Interviewer: Which surface of the target does this binder cover?

Designer: A patchwork of loops, helices and strands on a RES family NAD+ phosphorylase from Micrococcales, including its C-terminal tail. The structures and binding effects here may be plausible, but all are computed and none measured.

Interviewer: The target sequence is: MNRHLSTLKPPGAPELYVDFPARKITAATTWWRVHRSHHSPWWFSSTPGRFNLHAPHGTLNLAQSPSTAAREALGPRLVGSRAIPAVDVADMRVTPLALNPAVVADLTAQTAPQFGIVLADITAPMHDAYKLTRAWAEAFRQAGFGGLTSRSRFAAGSHNACLYLFGPAGEHPVGDTPEAARELTRILTEELGLAVDPLPKDRDLNIDP

The starting 78-residue minibinder is: MSLKSAKDIIKYVKENPDKILDYYENDDFKSKLIRFGDYLINLFVRKIDGKPEYYYLLIRRADSPEPKVVYIPLPEID

Predicted complex (target, then binder):
Amino acid sequence: MNRHLSTLKPPGAPELYVDFPARKITAATTWWRVHRSHHSPWWFSSTPGRFNLHAPHGTLNLAQSPSTAAREALGPRLVGSRAIPAVDVADMRVTPLALNPAVVADLTAQTAPQFGIVLADITAPMHDAYKLTRAWAEAFRQAGFGGLTSRSRFAAGSHNACLYLFGPAGEHPVGDTPEAARELTRILTEELGLAVDPLPKDRDLNIDP
Amino acid sequence: MSLKSAKDIIKYVKENPDKILDYYENDDFKSKLIRFGDYLINLFVRKIDGKPEYYYLLIRRADSPEPKVVYIPLPEID
């Protein structure tokens, strides 16, 4: 991939986006969160991630389906591979969340390109620690949105939407957990048909161009 | 140049940021994809409580129709 071909531009002033197409999120729609089994699913992150806000604000990363959540959590690890080491996933859970009402910017909307948002650009691979997409998330927060919806870079099918919910950084429950968490390993094996294997033994490498 | 060990590969990735083809990161996981000659090398870092705990590599030939995945557990890097 050629790095200089990115077409996404920085956002302008936030007031340009107050009329950006919106989506109402309610508890009627379940969203899925991958997290470690001993951590809260309600963690709003401020570290590098595609639409993560900066401290003191944070972003809760959610997916439309368990399969999309799994693909987002593991990203490139599930591309071109039919197996994953057990040690990477054994302690991870996929929790259904029912969210308090929020109004979010819908980056998948038909009119989003009129504001400079092309879906392919905002889901593209990045190598700038997400500086540009995080700036867009900040612009939408400052324009008054409680989050944004996009598509998964890694998941396909009809249920591959992602929700990036904004709030203060850290643990902040903003809804309920109506059902028990599922083990990520079961999503990987039963829904995605992947093997969960022990790590192979270490060995010397000798690779030349 | 020859890459003979996991440490050589990690050093190569760190020293050649302009050759990184793909980057992904979330709270639990970081990944970099880099080309080395005919190979594609994907360096994965698993994070626990914000600290690297595991590194591993997926290595395949760039021209292979069926990639060969090689898992190599790595020592922790300072």
């Amino acid at each position: 991939m050629n790095r200089h071909l990115s077409t996404l531009k920085p956002p302008g002033a936030p007031e340009l986006y107050v009329d950006f197409p919106a989506r109402k999120i309610t508890a009627a729609t379940t969203w899925w969160r991958v997290h470690r089994s001993h951590h809260s699913p309600w963690w709003f992150s401020s570290t590098p991630g595609r639409f993560n806000l900066h401290a003191p604000h944070g972003t809760l990363n959610l997916a439309q389906s368990p399969s999309t959540a799994a693909r987002e959590a593991l990203g490139p690890r599930l591309v071109g591979s039919r197996a994953i080491p057990a040690v990477d996933v054994a302690d991870m859970r996929v929790t259904p969340l029912a969210l308090n009402p929020a109004v979010v910017a819908d980056l998948t909307a038909q009119t989003a390109p009129q504001f400079g948002i092309v879906l392919a650009d905002i889901t593209a691979p990045m190598h700038d620690a997400y500086k540009l997409t995080r700036a867009w998330a900040e612009a939408f927060r400052q324009a008054g949105f409680g989050g944004l919806t996009s598509r998964s870079r890694f998941a396909a099918g009809s249920h591959n939407a992602c929700l990036y919910l904004f709030g203060p950084a850290g643990e902040h429950p903003v809804g309920d957990t109506p059902e028990a968490a599922r083990e990520l390993t079961r999503i990987l094996t039963e829904e995605l048909g992947l093997a969960v294997d022990p790590l192979p033994k270490d060995r010397d490498l000798n690779i030349d161009p | 140049m020859s890459l003979k060990s996991a440490k050589d590969i990690i050093k190569y990735v760190k020293e050649n940021p302009d050759k990184i083809l793909d980057y992904y990161e979330n709270d639990d996981f970081k990944s970099k994809l880099i080309r080395f000659g005919d190979y594609l090398i994907n360096l994965f870092v698993r994070k626990i409580d914000g600290k690297p705990e595991y590194y591993y590599l997926l290595i395949r030939r760039a021209d292979s129709p069926e990639p060969k995945v090689v898992y190599i557990p790595l020592p922790e890097i300072d």

What happens to binding if we change the binder's Ile48 to Asp?

Designer: It is predicted to improve. In the third strand, isoleucine only rests against the target's Arg36. Aspartate keeps that contact, adds a salt bridge, and hydrogen-bonds to the target's His38 and His39, so an acid seems to suit this basic patch. This becomes the best design so far.

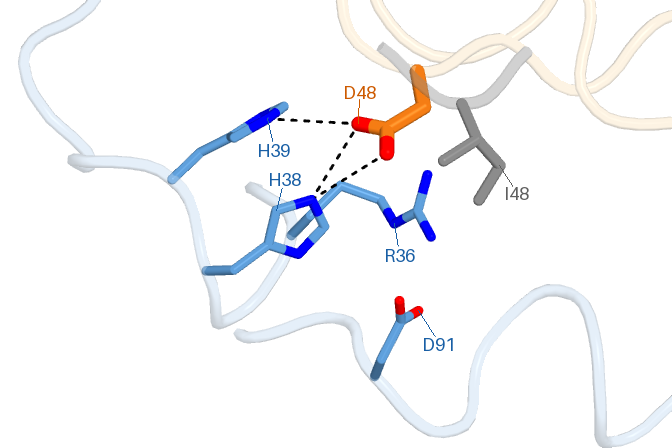
Ile48 to Asp, with the old side chain gray, the new one orange, and target residues Arg36, His38, His39 and Asp91 blue. Throughout, dashed lines are the polar contacts of just the one model drawn; some don't hold up in repeat predictions, and the text doesn't count them.

Interviewer: Would Ile72 to Val mature affinity?

Designer: No, predicted affinity stays flat. Neither residue makes steady target contact from the fifth strand, so we keep isoleucine.

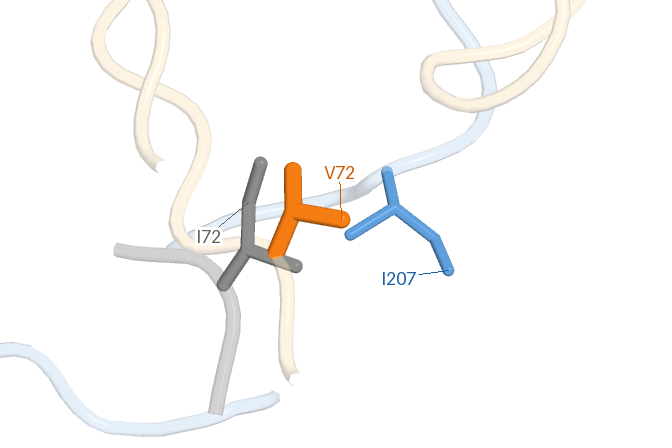
Ile72 to Val, with the target's Ile207.

Interviewer: True or false: Ala6 to Glu with Tyr23 to Ala strengthens binding.

Designer: False; predicted binding is far weaker, with no reliable placement of the binder. Its helical Ala6 only grazes the target, whereas Tyr23, in the first strand, lies against the target's Met126, Ala129 and Tyr130. Losing that ring is a plausible cause, though the mutations aren't separated.

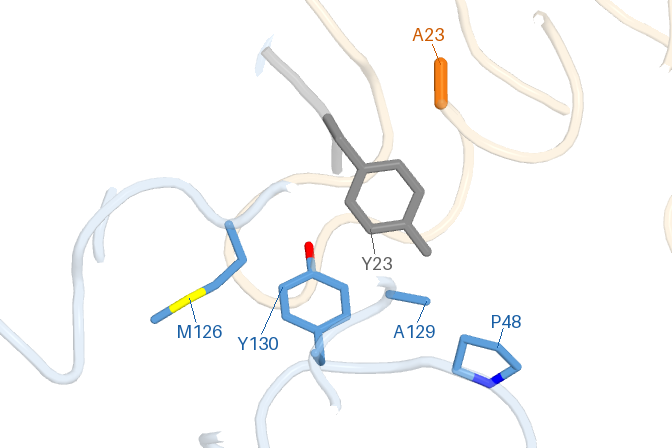
Tyr23 to Ala, laid onto the earlier design's pose, with the target's Met126, Ala129 and Tyr130.

Interviewer: Is binding diminished by Tyr54 to Trp with Pro73 to Arg?

Designer: No, it is modelled as about the same. In the fourth strand, tryptophan still touches the target's Val87 but gives up tyrosine's hydrogen bonds to that backbone and to Asp88. The binder's loop position 73 has no steady contact either way. Neither mutation is kept.

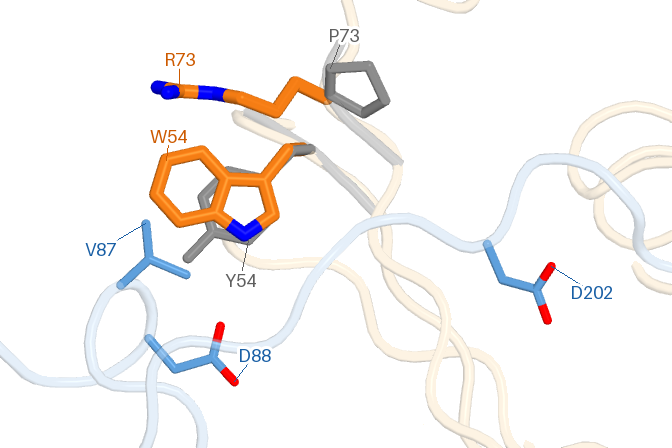
Tyr54 to Trp and Pro73 to Arg, with the target's Val87, Asp88 and Asp202.

Interviewer: What if we go with Glu25 to Trp?

Designer: Predicted binding weakens. This first-strand position keeps its contact with the target's Pro48 and its backbone hydrogen bond to Tyr130. But the new ring settles against the target's Ala129 and Tyr130, and the binder's Tyr23 loses both, suggesting that the rings compete for one surface.

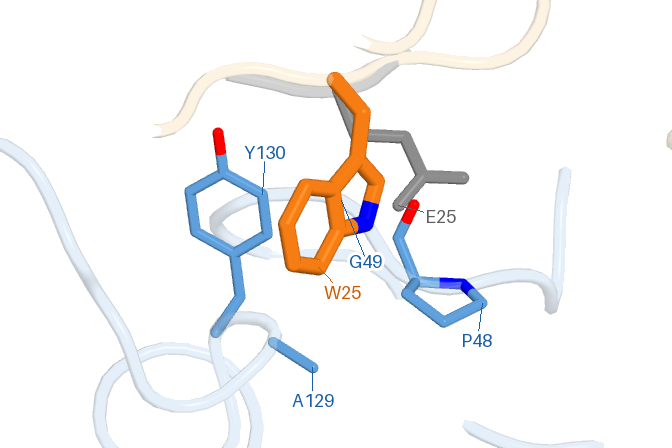
Glu25 to Trp, with the target's Pro48, Ala129 and Tyr130.

Interviewer: Does Ile20 to Trp count as affinity maturation?

Designer: No, computed affinity holds level. This loop residue trades a glancing contact with the target's His127 for a backbone hydrogen bond to the target's His4, without evident benefit. Isoleucine stays.

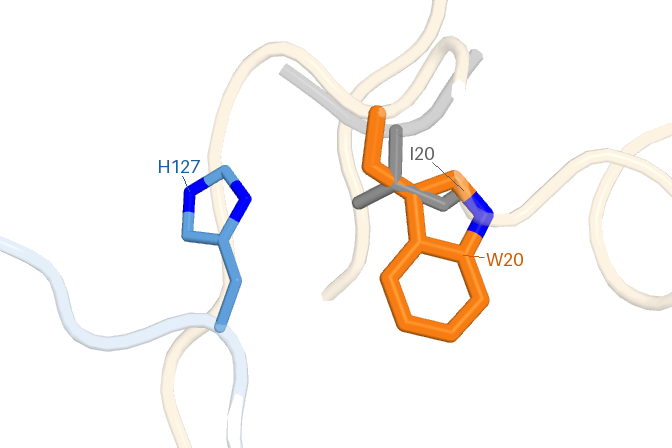
Ile20 to Trp, with the target's His127.

Interviewer: True or false: Leu3 to Phe tightens binding.

Designer: False; the prediction is essentially unchanged. This loop position pairs backbone to backbone with the target's Ile207, which either residue can do. We retain leucine.

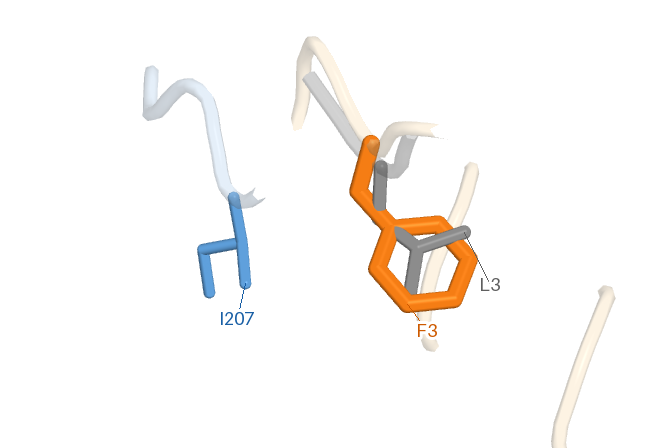
Leu3 to Phe, with the target's Ile207.

Interviewer: Does binding suffer in the Asp22 to Ser mutant?

Designer: Yes, it is predicted to fall. In the first strand, aspartate forms a salt bridge with the target's Arg153. Serine still hydrogen-bonds there, but a neutral hydroxyl probably can't replace the charge pairing.

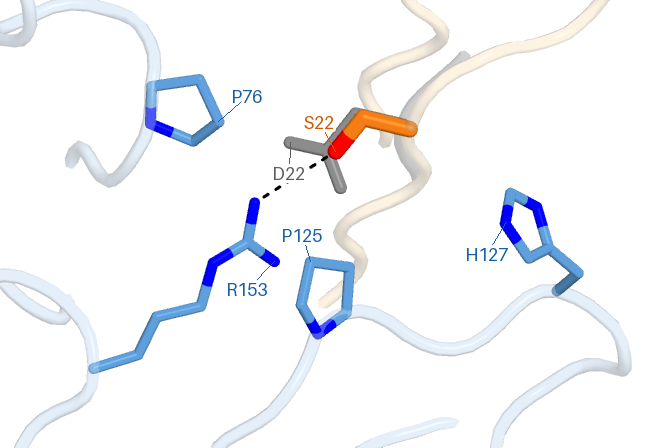
Asp22 to Ser, with the target's Pro125, His127 and Arg153.

Interviewer: What happens with Phe29 to Trp plus Tyr56 to Glu?

Designer: Predicted binding improves greatly. In the second strand, tryptophan covers the target's Leu74 and Asp88, as phenylalanine does. In the fourth, glutamate replaces packing against the target's Arg77 with a salt bridge, despite sitting near the like-charged Asp88. The bridge and the larger ring could each help, and we can't divide the credit. Both join Asp48 in the best design so far.

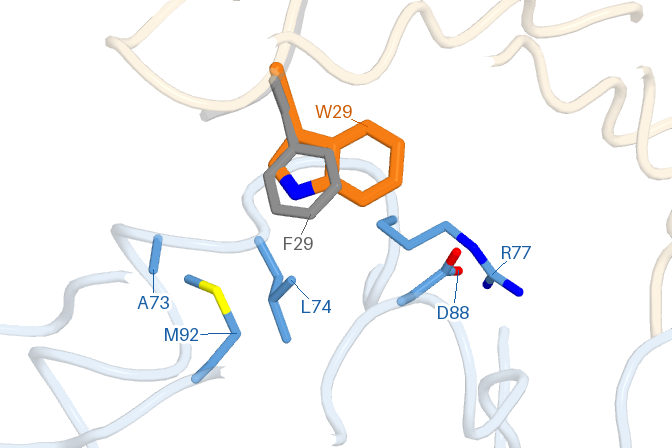
Phe29 to Trp, with the target's Leu74, Arg77 and Asp88.

Interviewer: Would Tyr71 to Phe raise affinity?

Designer: No, expected affinity is flat. The fifth-strand ring still meets the target's Val87 and Leu199, though no longer Pro200. The hydroxyl looks dispensable, but tyrosine stays.

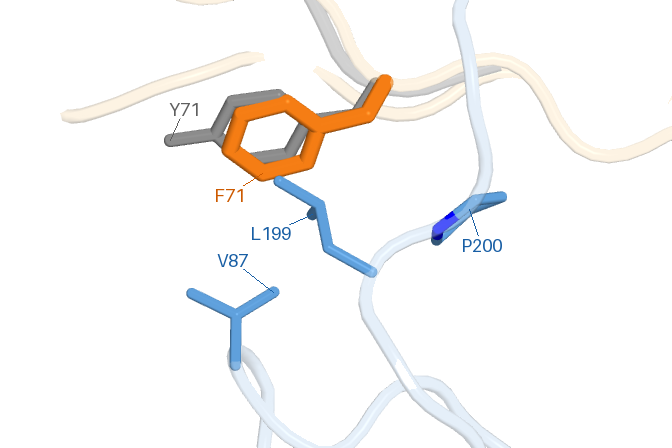
Tyr71 to Phe, with the target's Val87, Leu199 and Pro200.

Interviewer: True or false: Tyr23 to Trp with Glu53 to Lys strengthens binding.

Designer: False; modelled binding weakens. Tryptophan keeps the target's Ala129 and Tyr130, adds His127, and swaps packing on Met126 for a backbone hydrogen bond. In the fourth strand, lysine forfeits glutamate's salt bridge to the target's Arg36, and the binder's Asp48 loses its hydrogen bonds to both histidines. Reversing charge beside a basic patch may be costly, but it isn't tested alone.

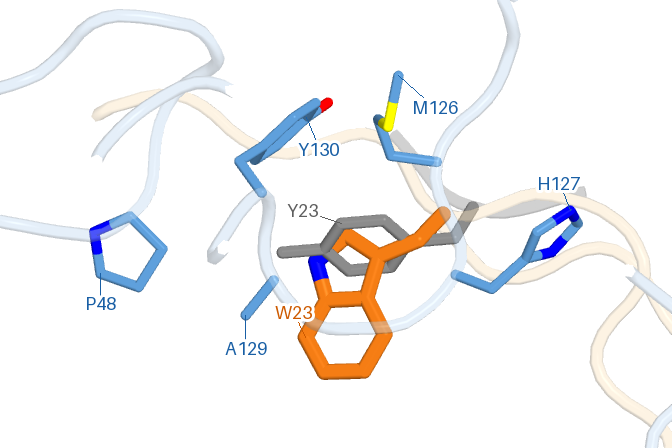
Tyr23 to Trp, with the target's Met126, His127, Ala129 and Tyr130.

Interviewer: Is binding reduced by Lys4 to Gln with Asp22 to His?

Designer: Yes, in the prediction. The binder's loop position 4 only brushes the target's tail either way. Histidine touches the target's Pro76 and hydrogen-bonds to Arg153, but the salt bridge is gone. As with serine, the missing charge is the likely explanation.

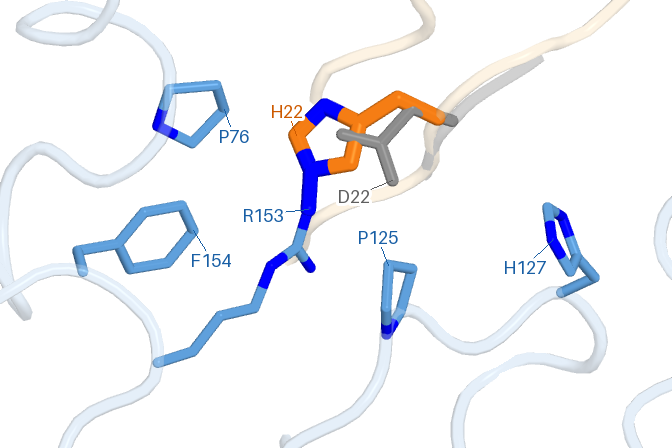
Asp22 to His, with the target's Pro76 and Arg153.

Interviewer: What does Tyr54 to Glu do to binding?

Designer: It is expected to weaken it. Tyrosine's hydrogen bonds to the target's Val87 and Asp88 vanish, and glutamate finds no steady partner. Since the tryptophan mutant tolerates losing those bonds, the trouble may be removing the ring or placing an acid near Asp88 without a compensating bridge.

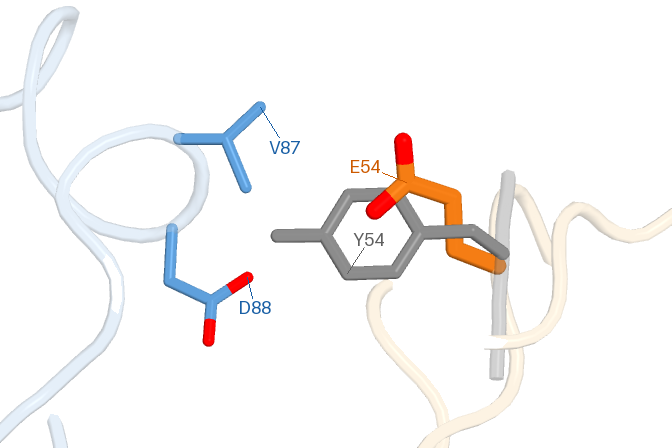
Tyr54 to Glu, with the target's Val87 and Asp88.

Interviewer: Would Tyr24 to Glu with Ala62 to Val mature affinity?

Designer: No, predicted affinity erodes sharply. In the first strand, tyrosine hydrogen-bonds to the backbone of the target's Glu72 and lies against Gly75, Pro76 and Phe154. Glutamate gains salt bridges to the target's Arg50 and Arg153 but loses Glu72 and Gly75, while the binder's Asn26 loses its bond to the target's Ala73 backbone. Fit may matter more than charge here. The binder's loop position 62 has no steady contact, though valine can't be excluded as a cause.

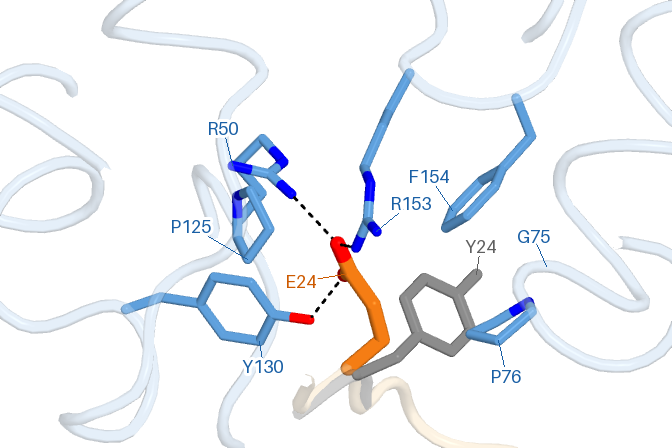
Tyr24 to Glu, with the target's Arg50, Pro76, Arg153 and Phe154.

Interviewer: True or false: Lys19 to Leu improves binding.

Designer: False; computed binding is about the same. Neither side chain engages the target steadily from this loop, so lysine remains.

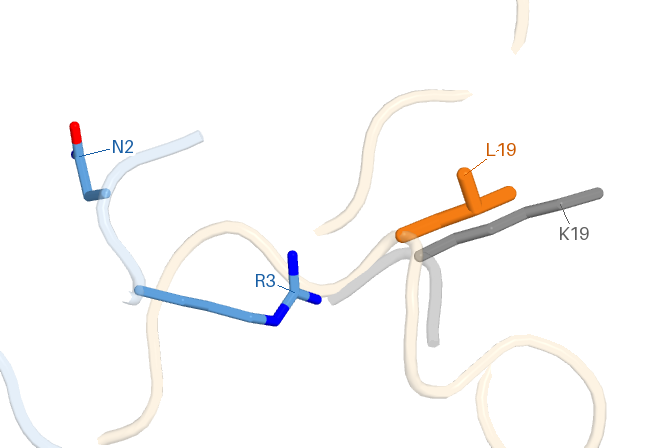
Lys19 to Leu, with the target's Asn2 and Arg3.

Interviewer: Is binding diminished by Tyr24 to Phe with Asp27 to Asn?

Designer: Yes, the predicted loss is large, and no trustworthy pose emerges. Phenylalanine lacks the hydroxyl for bonding to the target's Glu72 backbone. Asparagine removes the charge from a loop residue that hydrogen-bonds to the target's Ser45 and Thr47. Either small change, or both, could be responsible.

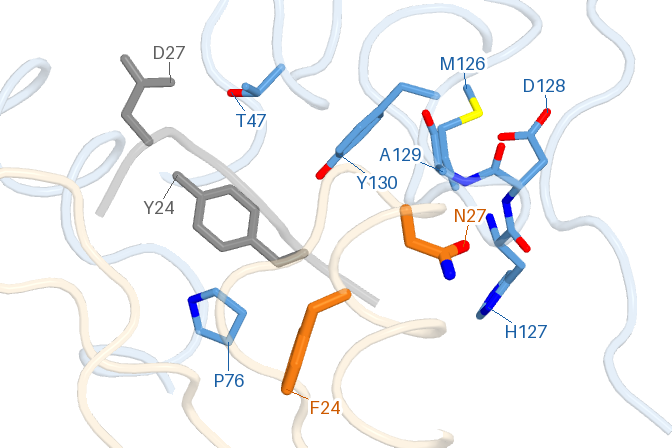
Tyr24 to Phe and Asp27 to Asn, laid onto the earlier design's pose, with the target's Thr47, Pro76 and Tyr130.

Interviewer: And if we go with Tyr24 to Asn plus Glu25 to Arg?

Designer: Predicted binding gets weaker. Asparagine keeps the target's Pro76 and Phe154 and hydrogen-bonds to Tyr130, but no longer reaches Glu72 or Gly75. Arginine preserves glutamate's contacts. That points toward the lost tyrosine, although the charge reversal may contribute.

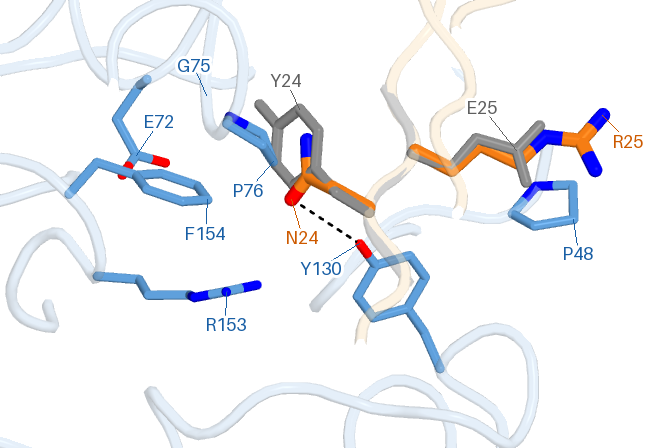
Tyr24 to Asn and Glu25 to Arg, with the target's Pro48, Glu72, Pro76, Tyr130 and Phe154.

Interviewer: Which design comes out best overall?

Designer: The one carrying Ile48 to Asp, Phe29 to Trp and Tyr56 to Glu. It is predicted to bind far better than the start, with a confidently modelled interface.

Its sequence is: MSLKSAKDIIKYVKENPDKILDYYENDDWKSKLIRFGDYLINLFVRKDDGKPEYYELLIRRADSPEPKVVYIPLPEID

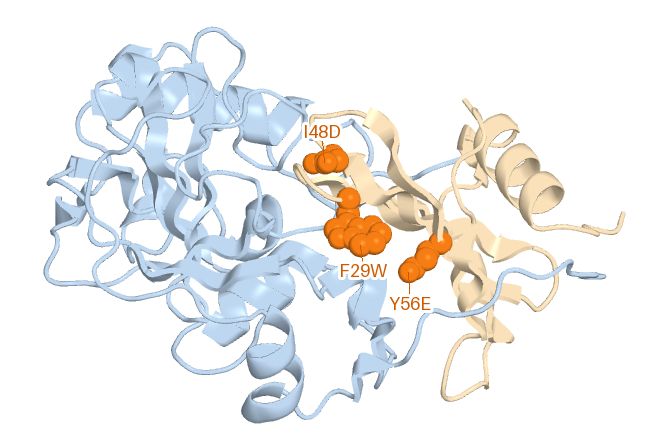
The final complex, with the target pale blue, the binder pale orange, and the side chains at mutated positions 29, 48 and 56 as orange spheres.

Interviewer: So what does this target want from a binder?

Designer: The predictions favor acids facing its arginines: the binder's Asp22 at Arg153, Asp48 and Glu53 at Arg36, and Glu56 at Arg77. They also favor the binder's Tyr23 against the target's Ala129 and Tyr130, Tyr24 reaching the Glu72 backbone, Asp27 at Ser45 and Thr47, and aromatic rings at binder positions 29 and 54. Of these, only positions 22, 48 and 54 are changed alone, so the rest is less certain.

The substitutions tried at binder positions 3, 19, 20, 71 and 72 make little predicted difference. The models argue against neutralizing Asp22, crowding Tyr23 with a bulky residue at 25, or trading the ring at 24 or 54 for an acid, even when new salt bridges appear.